Design review of a minibinder against Pedobacter TonB

The binder covered a surface of the Pedobacter protein TonB made mostly of β-strands, with short helices and loops along its edge. Exposed aromatic and aliphatic side chains lay there among polar and charged ones.

Target sequence: MKKLMIFGCLTAATLFACTNTDKPKEPVSSDTMTVTEKIPEPITKDTSKVYDFVALDSQPSFPGGTHGFYEYLRTNLKYPPMAIKNNTEGKVYVSFVVETDGSLSDIKIDRKLGAGTDEEAVRVLKKSPKWIPGKYKGEVVRTKFNIPISFTLTDKKA

Starting binder, a helical protein of 91 residues: SLREELLSVLGRAIYFMGEDVRMADEYADWLEELLEDLGEDGKEYRELRRALKEVKPYFKEYLRTGDPRVLRIIMRYRRRIRRIRRKLAAQ

Here is the predicted structure of the unmutated complex.
Amino acid sequence: MKKLMIFGCLTAATLFACTNTDKPKEPVSSDTMTVTEKIPEPITKDTSKVYDFVALDSQPSFPGGTHGFYEYLRTNLKYPPMAIKNNTEGKVYVSFVVETDGSLSDIKIDRKLGAGTDEEAVRVLKKSPKWIPGKYKGEVVRTKFNIPISFTLTDKKA
Amino acid sequence: SLREELLSVLGRAIYFMGEDVRMADEYADWLEELLEDLGEDGKEYRELRRALKEVKPYFKEYLRTGDPRVLRIIMRYRRRIRRIRRKLAAQ
């Protein structure tokens, strides 16, 4: 049995490549074009508008993405005593608005599980760190988000 | 409304089919519950139920194996489901 570990120390740390940024500067041959400024359509200040995320430039997300959110849940979700007593397992389906500042609002339970789990899902979302808001056409917008929150009796399986 | 919830959850499922198959499977479960509650029999709703039923075994197979051929099948369903969502949203 020959496990020959040839350890070649190949450190290719070239941190000082000259800053040879290929910046192709497109020459602008002329800026003499007459631009008639279009009067922008007055967008009613509909701060209540909530975007469907399908056409967003970037989706709202928890810091660290899906993994970060489930890590947050693992460390912060408290299994309700009644749910432990009843062996209640399942999912609480929630929706909310990710605000332009990353806070969560309008938290709604779309499908209940019971035994205190619904209230716990709301509590943990209310204590959430700020999310990264979604963008539409380069602008930060309010976006609806929907997510399942799972309650699983991990100690029961250990 | 249930229809608005369906469209919103469907958009999330489509997104996660391209990003995180485990999450896509979770959203597919939610969609099946919504479709049952909604009870619609329209052509697009029947097509959606069929597509979800057909793709879910591939979610589980991909999570078990990591097989890129299975992922390519999932991505074909993603395009089909996206088309269905567009039709539903236009109604």
């Amino acid at each position: 049995m020959k496990k020959l570990m040839i350890f070649g120390c190949l450190t290719a740390a070239t941190l000082f490549a000259c800053t040879n940024t290929d910046k192709p500067k497109e020459p602008v041959s002329s800026d003499t074009m007459t631009v008639t400024e279009k009067i922008p359509e007055p967008i009613t200040k509909d701060t209540s508008k909530v975007y469907d995320f399908v056409a967003l430039d970037s989706q709202p997300s928890f810091p660290g993405g899906t993994h970060g959110f489930y890590e947050y849940l693992r460390t912060n979700l408290k299994y309700p005593p009644m749910a432990i007593k009843n062996n209640t397992e399942g999912k609480v389906y929630v929706s909310f608005v990710v605000e332009t500042d990353g806070s969560l609002s309008d938290i709604k339970i779309d499908r209940k599980l019971g035994a205190g789990t619904d209230e716990e899902a709301v509590r943990v979302l209310k204590k959430s760190p700020k999310w990264i808001p979604g963008k539409y056409k380069g602008e930060v917008v309010r976006t609806k988000f929907n997510i399942p929150i799972s309650f699983t009796l991990t100690d029961k399986k250990a | 409304s249930l229809r608005e919830e369906l469209l919103s959850v469907l958009g999330r499922a489509i997104y996660f089919m391209g990003e995180d198959v485990r999450m896509a499977d979770e959203y597919a479960d939610w969609l099946e519950e919504l479709l049952e509650d909604l009870g619609e029999d329209g052509k697009e709703y029947r097509e959606l139920r069929r597509a979800l039923k057909e793709v879910k075994p591939y979610f589980k197979e991909y999570l078990r194996t990591g097989d890129p051929r299975v992922l390519r099948i999932i991505m074909r369903y993603r395009r089909r489901i996206r088309r269905i969502r567009r039709k539903l949203a236009a109604q």

Nothing was tested at the bench, so all structures and binding outcomes here are computed predictions. The starting binder met the target mainly through its first two helices, with a contribution from the fourth. Each round changed the working design, meaning the best binder up to that point, and was judged against it.

Round 1 made Asp29→Asn and Trp30→Lys in the second helix. Asp29 had formed a salt bridge with the target's Lys91, while Trp30 lay across target residues Tyr93, Asp110, Asn146, Ile147 and Pro148. The prediction was that the pair may render the binder far less potent, and it was dropped. No reliable complex emerged. A flexible, charged lysine is probably a poor substitute for a broad indole ring, though the loss of the aspartate's charge could also have mattered.

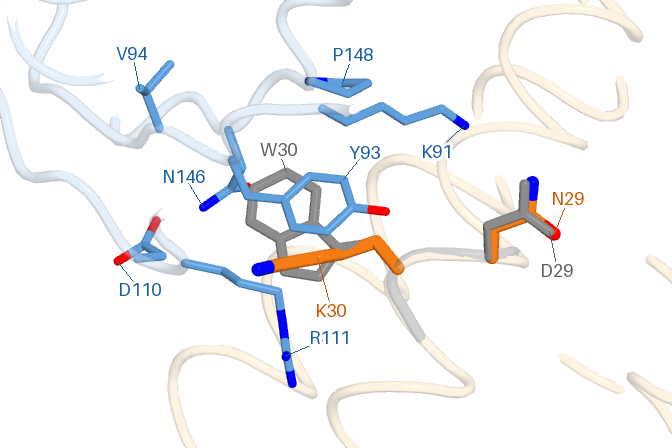
Trp30→Lys and Asp29→Asn are overlaid on the earlier pose, with old side chains gray, new ones orange and target residues, including Lys91, Tyr93 and Pro148, blue. Dashes in these pictures mark polar contacts in a single prediction; the text counts only contacts that most of the models share.

Round 2 combined Val9→Tyr and Tyr15→Ile in the first helix. Val9 had only grazed the target's Asn146, and Tyr15 had rested against its Phe53 and Gln59. Together these changes in the binder greatly weakened predicted binding and were discarded. The binder could not be placed with confidence. Crowding at position 9 and the missing ring at 15 were both plausible causes.

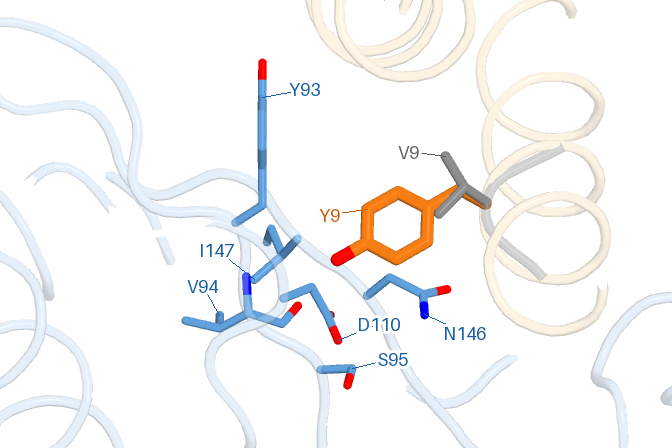
Val9→Tyr is overlaid on the earlier pose near the target's Val94, Asp110 and Asn146.

Round 3 tried Glu5→Lys and Val9→Leu. Glu5 had sat against the target's Asp110, bringing two negative charges together, and Val9 had brushed Asn146. Bearing these substitutions, the binder was predicted to bind less strongly, so neither was kept. Lys5 formed a salt bridge with Asp110 and Leu9 packed against Asn146, but the binder's Tyr27 lost touch with the target's Ile147. The local gains may have come at the expense of the neighboring helix's fit.

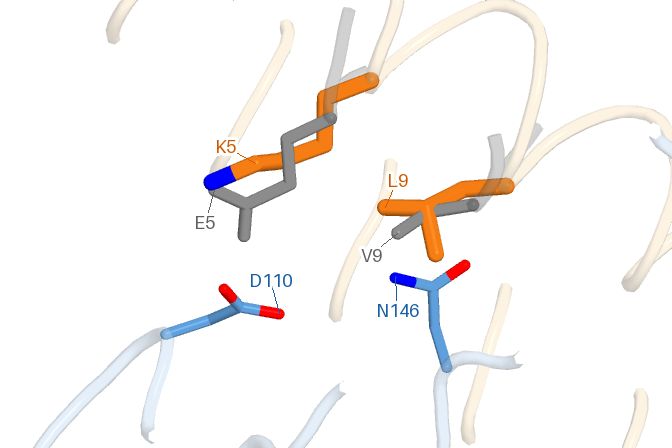
Glu5→Lys and Val9→Leu are shown with the target's Asp110 and Asn146.

Round 4 paired Glu5→Gln with Arg12→Lys. Glu5 faced the target's acidic Asp110, while Arg12 lay on its Phe53 and Phe145 and hydrogen-bonded to the backbone of Lys144. The changes seemed to help in the model, and this became the working design. Gln5 stayed against Asp110 without the like-charge pairing. Lys12 kept both phenylalanine contacts and hydrogen-bonded to Asn146 instead. Relief of repulsion was a reasonable explanation, but the two contributions were not separated.

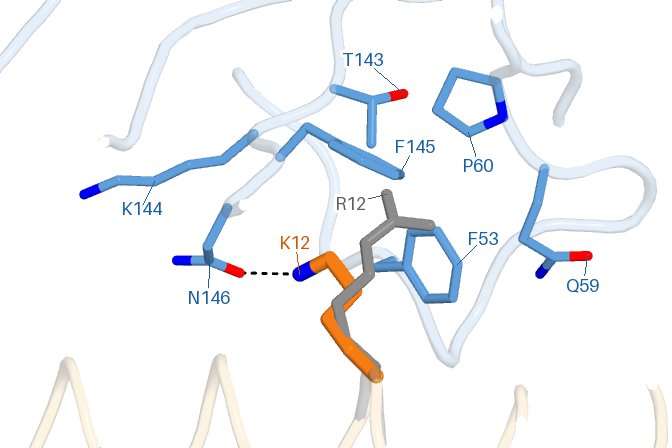
Arg12→Lys is shown among the target's Phe53, Lys144, Phe145 and Asn146.

Round 5 made Gln5→Lys and Trp30→Leu. Gln5 had touched the target's Asp110, and Trp30 had spanned its strands from Tyr93 to Pro148. By the calculation, the pair may render the binder much less potent, and it was rejected. No dependable pose was found. Read with round 1, this suggested that position 30 needed the ring's breadth as well as its hydrophobicity, although Lys5 had also featured in an earlier setback.

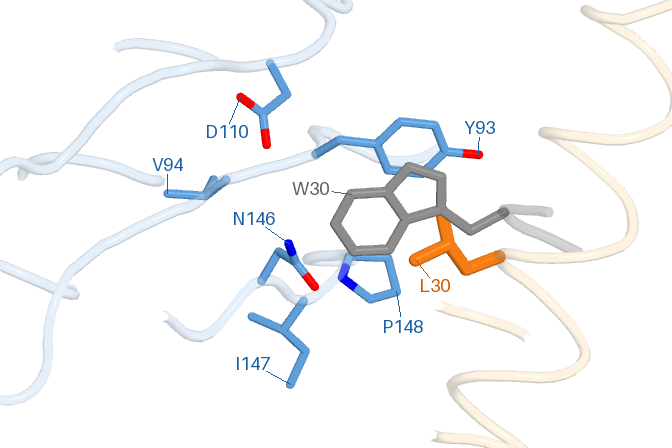
Trp30→Leu is shown against the target's Tyr93, Asn146, Ile147 and Pro148.

Round 6 introduced Ser8→Arg and Gly11→Ala in the first helix. Ser8 had hydrogen-bonded to the target's Asn146, and Gly11 had just reached its Phe53 and Val54. These changes in the binder sharply weakened modelled binding and were set aside. Arg8 gave up the hydrogen bond and came close to the target's positive Lys144, while Ala11 added little contact. The binder's Val9 left Asn146, and its Arg85 left the target's Asp52 and Val54. Repulsion and added bulk may have shifted the binder, with new contacts by its Arg22 and Met23 failing to compensate.

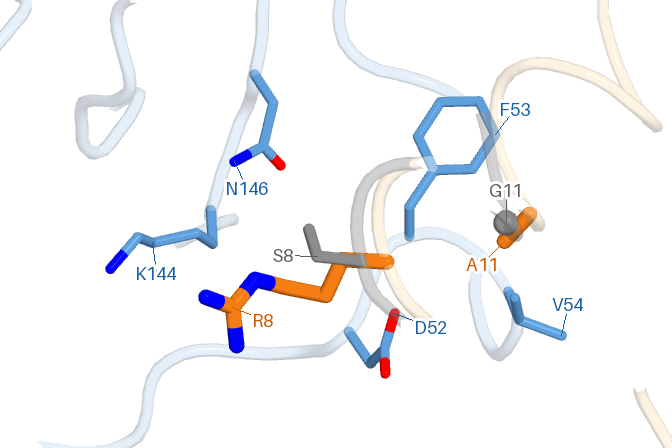
Ser8→Arg and Gly11→Ala are shown near the target's Phe53, Val54, Lys144 and Asn146.

Round 7 made Glu26→Gln and Glu33→Pro in the second helix. Glu26 had paired with the target's Lys91, while Glu33 had hydrogen-bonded to and packed on its Tyr93 and formed a salt bridge with Arg111. Bearing both substitutions, the binder was expected to bind less strongly, and the working design stood. Gln26 hydrogen-bonded to the target's Tyr70 and touched Pro148. Pro33 merely rested against Arg111, and the binder's Val9 lost Asn146. Proline was the likelier culprit, since it left Tyr93 and can distort a helix.

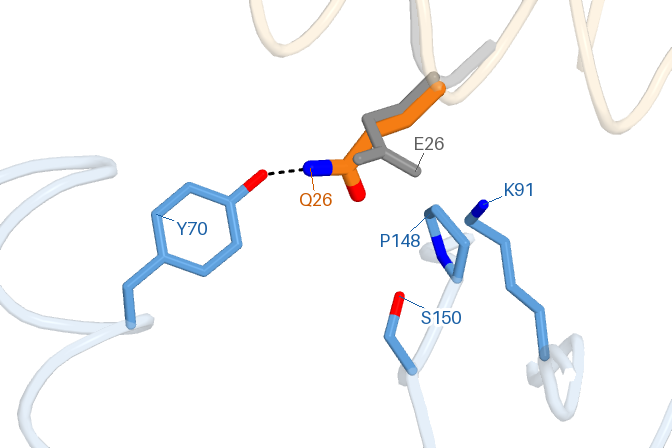
Glu26→Gln is shown with the target's Tyr70, Lys91 and Pro148.

Round 8 combined Tyr15→Asp with Glu33→Pro. The tyrosine had covered the target's Phe53 and Gln59, and the glutamate had linked its Tyr93 and Arg111. The changes seemed to hurt predicted binding badly and were abandoned. The model settled on no trustworthy arrangement. A short carboxylate against a phenyl ring is unfavorable, and it probably compounded any cost of the proline.

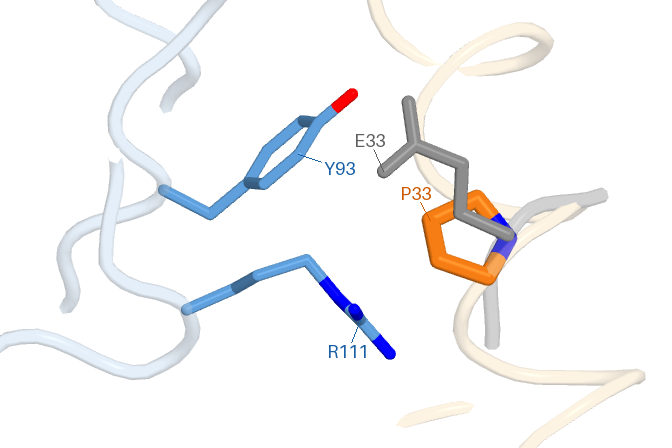
Glu33→Pro is shown beside the target's Tyr93 and Arg111.

Round 9 tested Tyr27→Phe alone. This second-helix tyrosine had packed along the target's Asn146, Ile147 and Pro148 and hydrogen-bonded to the backbone of Asn146. The model indicated that the change may render the binder less potent, so it was not adopted. Phe27 kept the packing but lost the hydrogen bond, and the binder's Lys12 picked up packing against Asn146. A ring held this close to the strand may have needed its hydroxyl to satisfy the backbone.

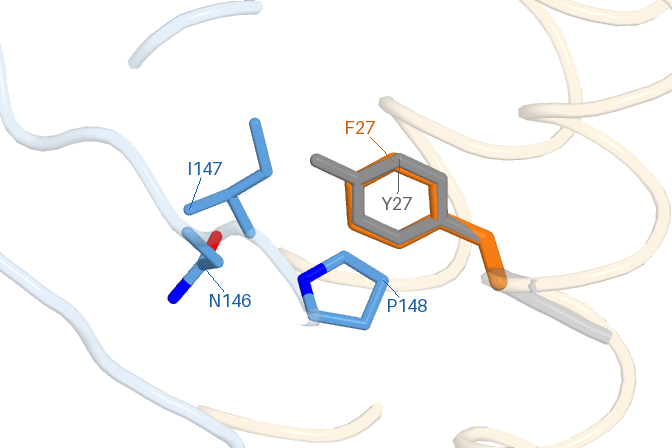
Tyr27→Phe is shown with the target's Asn146, Ile147 and Pro148, the old binder overlaid on the new pose.

Round 10 made Glu33→Gln, at the residue that had engaged the target's Tyr93 and Arg111. This change in the binder left predicted binding about as it was, and was not carried forward. Gln33 retained only packing against Arg111. Meanwhile, the binder's Lys12 hydrogen-bonded to the backbone of the target's Lys144, and its Met23 reached Ile147. Either those gains offset the loss, or the salt bridge and Tyr93 contacts had been worth little.

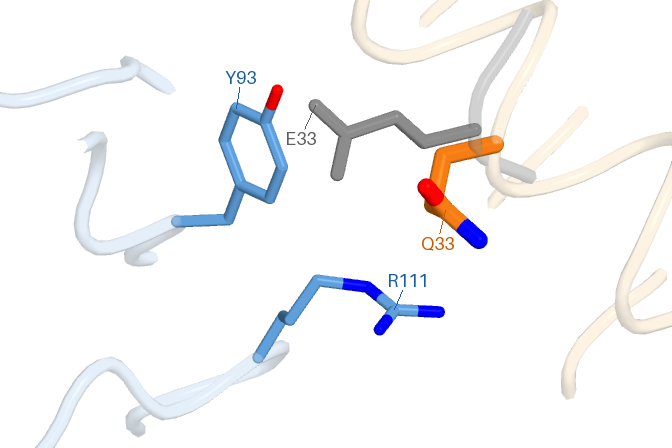
Glu33→Gln is shown next to the target's Tyr93 and Arg111.

Round 11 tried Val9→Thr and Glu33→Val. Val9 had packed against the target's Asn146, and Glu33 had made polar contacts with its Tyr93 and Arg111. With these substitutions, the binder was computed to bind less strongly, and both were dropped. Val33 still touched its two neighbors. Thr9 hydrogen-bonded to Asn146, but the binder's Ser8 and Tyr27 lost their respective hydrogen bond and packing there, and its Arg85 lost the salt bridge to the target's Asp52. Thr9 may simply have competed with Ser8, and both new β-branched residues tend to suit helices poorly.

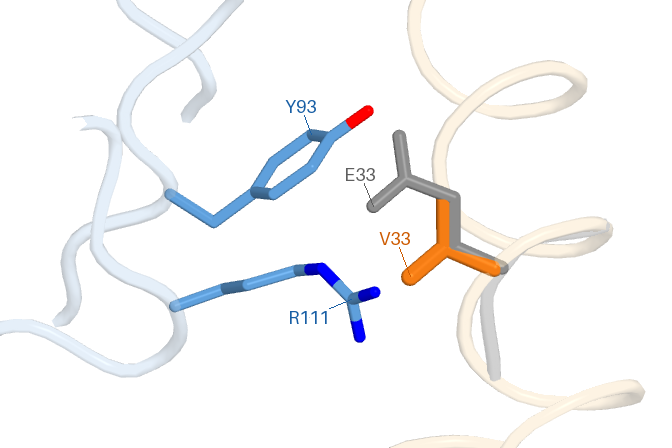
Glu33→Val is shown with the target's Tyr93 and Arg111, the old binder overlaid on the new pose.

Round 12 made Tyr27→Glu and Arg85→Tyr. Tyr27 had lain along the target's strand from Asn146 to Pro148. Arg85, in the fourth helix, had paired with its Asp52 and touched Val54. The changes seemed to hurt heavily in the model and were rejected. No credible binding pose remained. Placing a charge against a largely nonpolar patch could explain this, as could removing the salt bridge.

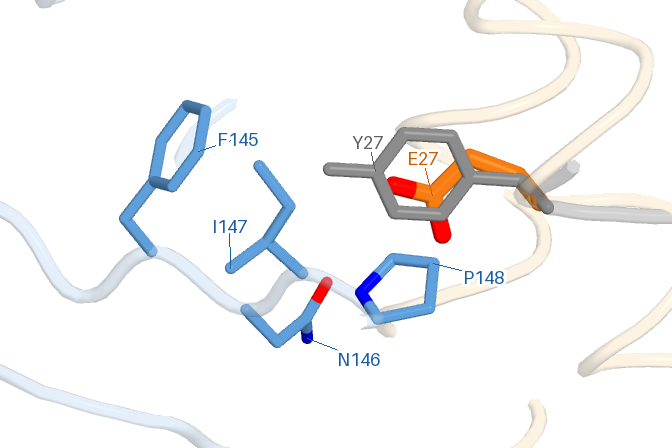
Tyr27→Glu is shown facing the target's Asn146, Ile147 and Pro148.

Round 13 combined Tyr15→Gln and Asp37→Thr. Tyr15 had leaned on the target's Phe53 and Gln59, while Asp37, in the second helix, had formed a salt bridge with its Arg111. As modelled, the pair may render the binder far less potent, and it was not kept. Gln15 reached the same partners, whereas Thr37 made no stable contact. An amide probably covered Phe53 less well than a ring, but the lost salt bridge could have shared the blame.

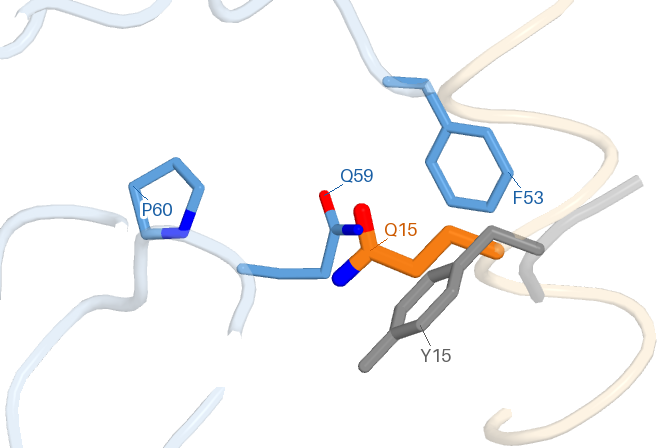
Tyr15→Gln is shown with the target's Phe53, Gln59 and Pro60.

Round 14 made Tyr15→Ile and Glu26→Thr, at residues that had respectively contacted the target's Phe53 and Gln59 and paired with its Lys91. These changes in the binder greatly weakened expected binding and were discarded. The complex could not be modelled convincingly. Ile15 had now given this result with two different partners, hinting that a branched aliphatic side chain could not replace the flat ring.

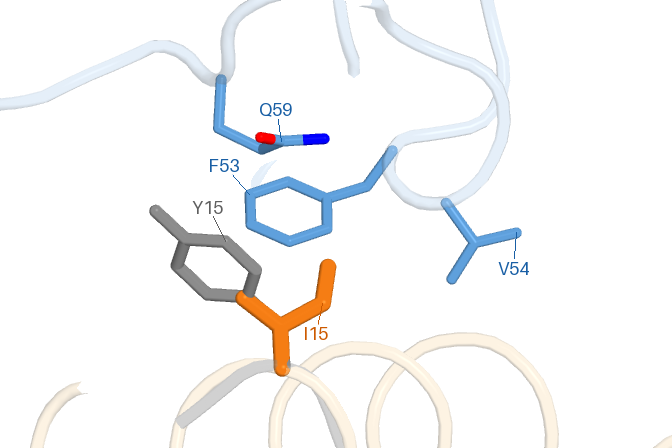
Tyr15→Ile is overlaid on the earlier pose near the target's Phe53, Val54 and Gln59.

Round 15 tested Tyr15→Phe alone, again at the residue lying on the target's Phe53 and Gln59. Bearing this substitution, the binder was predicted to bind with about the same strength, and the working design kept its tyrosine. Phe15 preserved both contacts. The hydroxyl therefore appeared dispensable here, consistent with the ring doing the work.

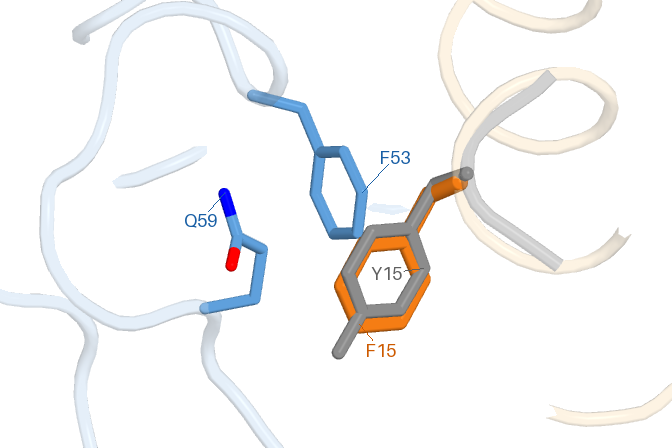
Tyr15→Phe is shown against the target's Phe53 and Gln59.

Round 16 paired Lys12→Val with Glu26→Lys. Lys12 had packed on the target's Phe53 and Phe145 and hydrogen-bonded to Asn146, and Glu26 had formed a salt bridge with its Lys91. The changes seemed to help predicted binding, and both entered the working design. Val12 packed against Phe53 and Asn146, while Lys26 only skimmed the target's Tyr70 and Pro148. A compact nonpolar residue may have suited Phe53 better than a charged one. The contacts did not explain any benefit from Lys26, but the old salt bridge was apparently expendable.

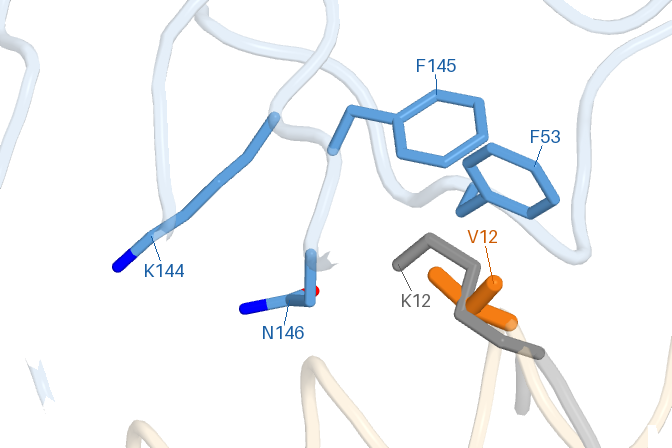
Lys12→Val is shown among the target's Phe53, Phe145 and Asn146.

Round 17 made Val12→Pro and Lys26→Met. Val12 had touched the target's Phe53 and Asn146, and Lys26 had lightly met its Tyr70 and Pro148. The prediction was that the pair may leave the binder about equally potent, so it was not adopted. Pro12 kept only Phe53, while Met26 packed against the target's Lys91 and Pro148. Both positions may have been tolerant, or a gain at one may have masked a loss at the other.

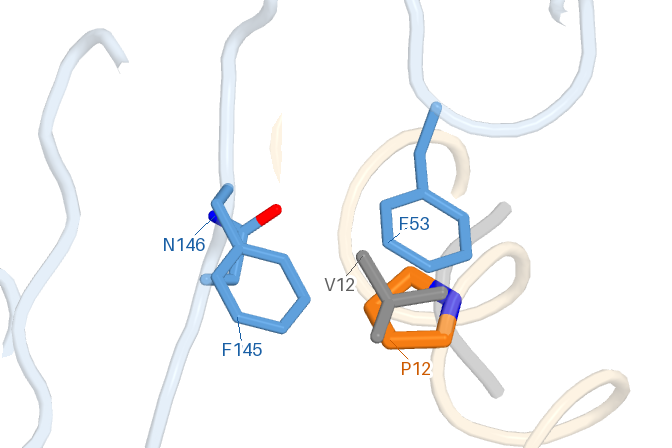
Val12→Pro is shown with the target's Phe53, Phe145 and Asn146.

Round 18 tested Tyr27→Leu alone. The tyrosine had hydrogen-bonded to the backbone of the target's Asn146 and packed along Asn146, Ile147 and Pro148. This change in the binder strengthened predicted binding and was kept. Leu27 touched only Pro148, but its neighbors rearranged. The binder's Asp20 gained packing against the target's Thr66 and a hydrogen bond to Tyr70, while its Met23 traded Thr66 for Pro148. The smaller leucine may have let this end of the helix settle differently, whereas phenylalanine had kept the bulk without the hydrogen bond.

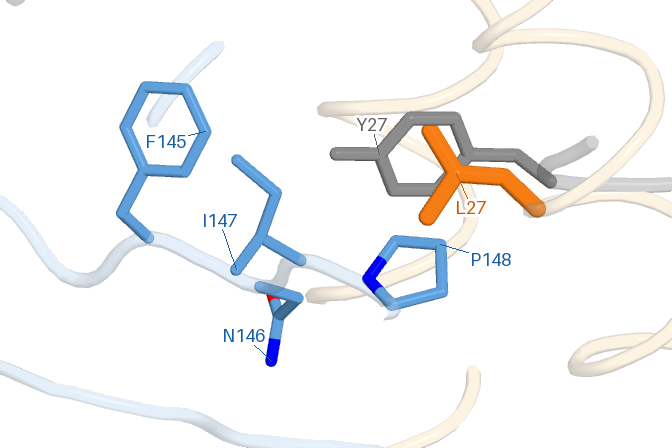
Tyr27→Leu is shown beside the target's Asn146, Ile147 and Pro148.

That design was the best overall, with a confidently modelled interface and far better predicted binding than the start. Its net changes were Glu5→Gln, Arg12→Val, Glu26→Lys and Tyr27→Leu.

Final binder sequence: SLREQLLSVLGVAIYFMGEDVRMADKLADWLEELLEDLGEDGKEYRELRRALKEVKPYFKEYLRTGDPRVLRIIMRYRRRIRRIRRKLAAQ

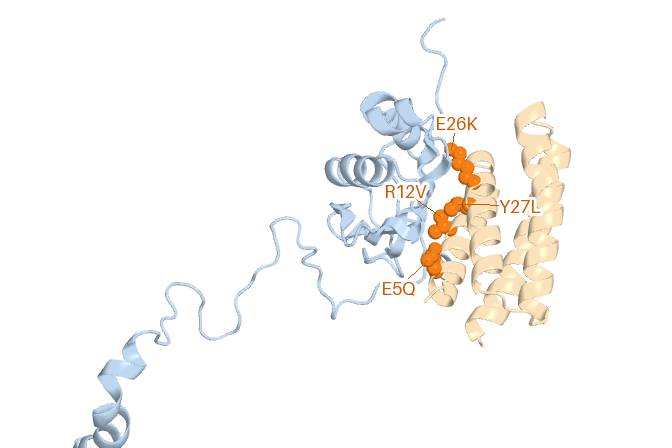
The final complex shows the target in pale blue and the binder in pale orange, with side chains that differ from the start as orange spheres.

The predictions favored an interface carried by two aromatic binder residues: Trp30 across the target's strands at Tyr93, Val94 and Asn146 to Pro148, and tyrosine or phenylalanine at 15 against the target's Phe53 and Gln59. Every variant lacking either ring fared far worse, though each carried a second change. Between these anchors, the preferred binder had compact nonpolar side chains, with Val9 on the target's Asn146, Val12 on Phe53 and Leu27 on Pro148. The preference for leucine over tyrosine was the one gain traced to a single change.

Around that core, the predictions favored neutral Gln5 beside the target's Asp110, small Ser8 bonded to Asn146, and Asp20 and Met23 against Tyr70. Salt bridges from binder residues Asp29, Glu33 and Arg85 to the target's Lys91, Arg111 and Asp52 remained in the final model, although glutamine served about as well at 33. Position 26 accepted a long lysine or methionine reaching Pro148. The predictions argued against phenylalanine at 27 and, less certainly because the changes came in pairs, against lysine at 5, arginine at 8, larger residues at 9, acids at 15 or 27, and proline or valine at 33.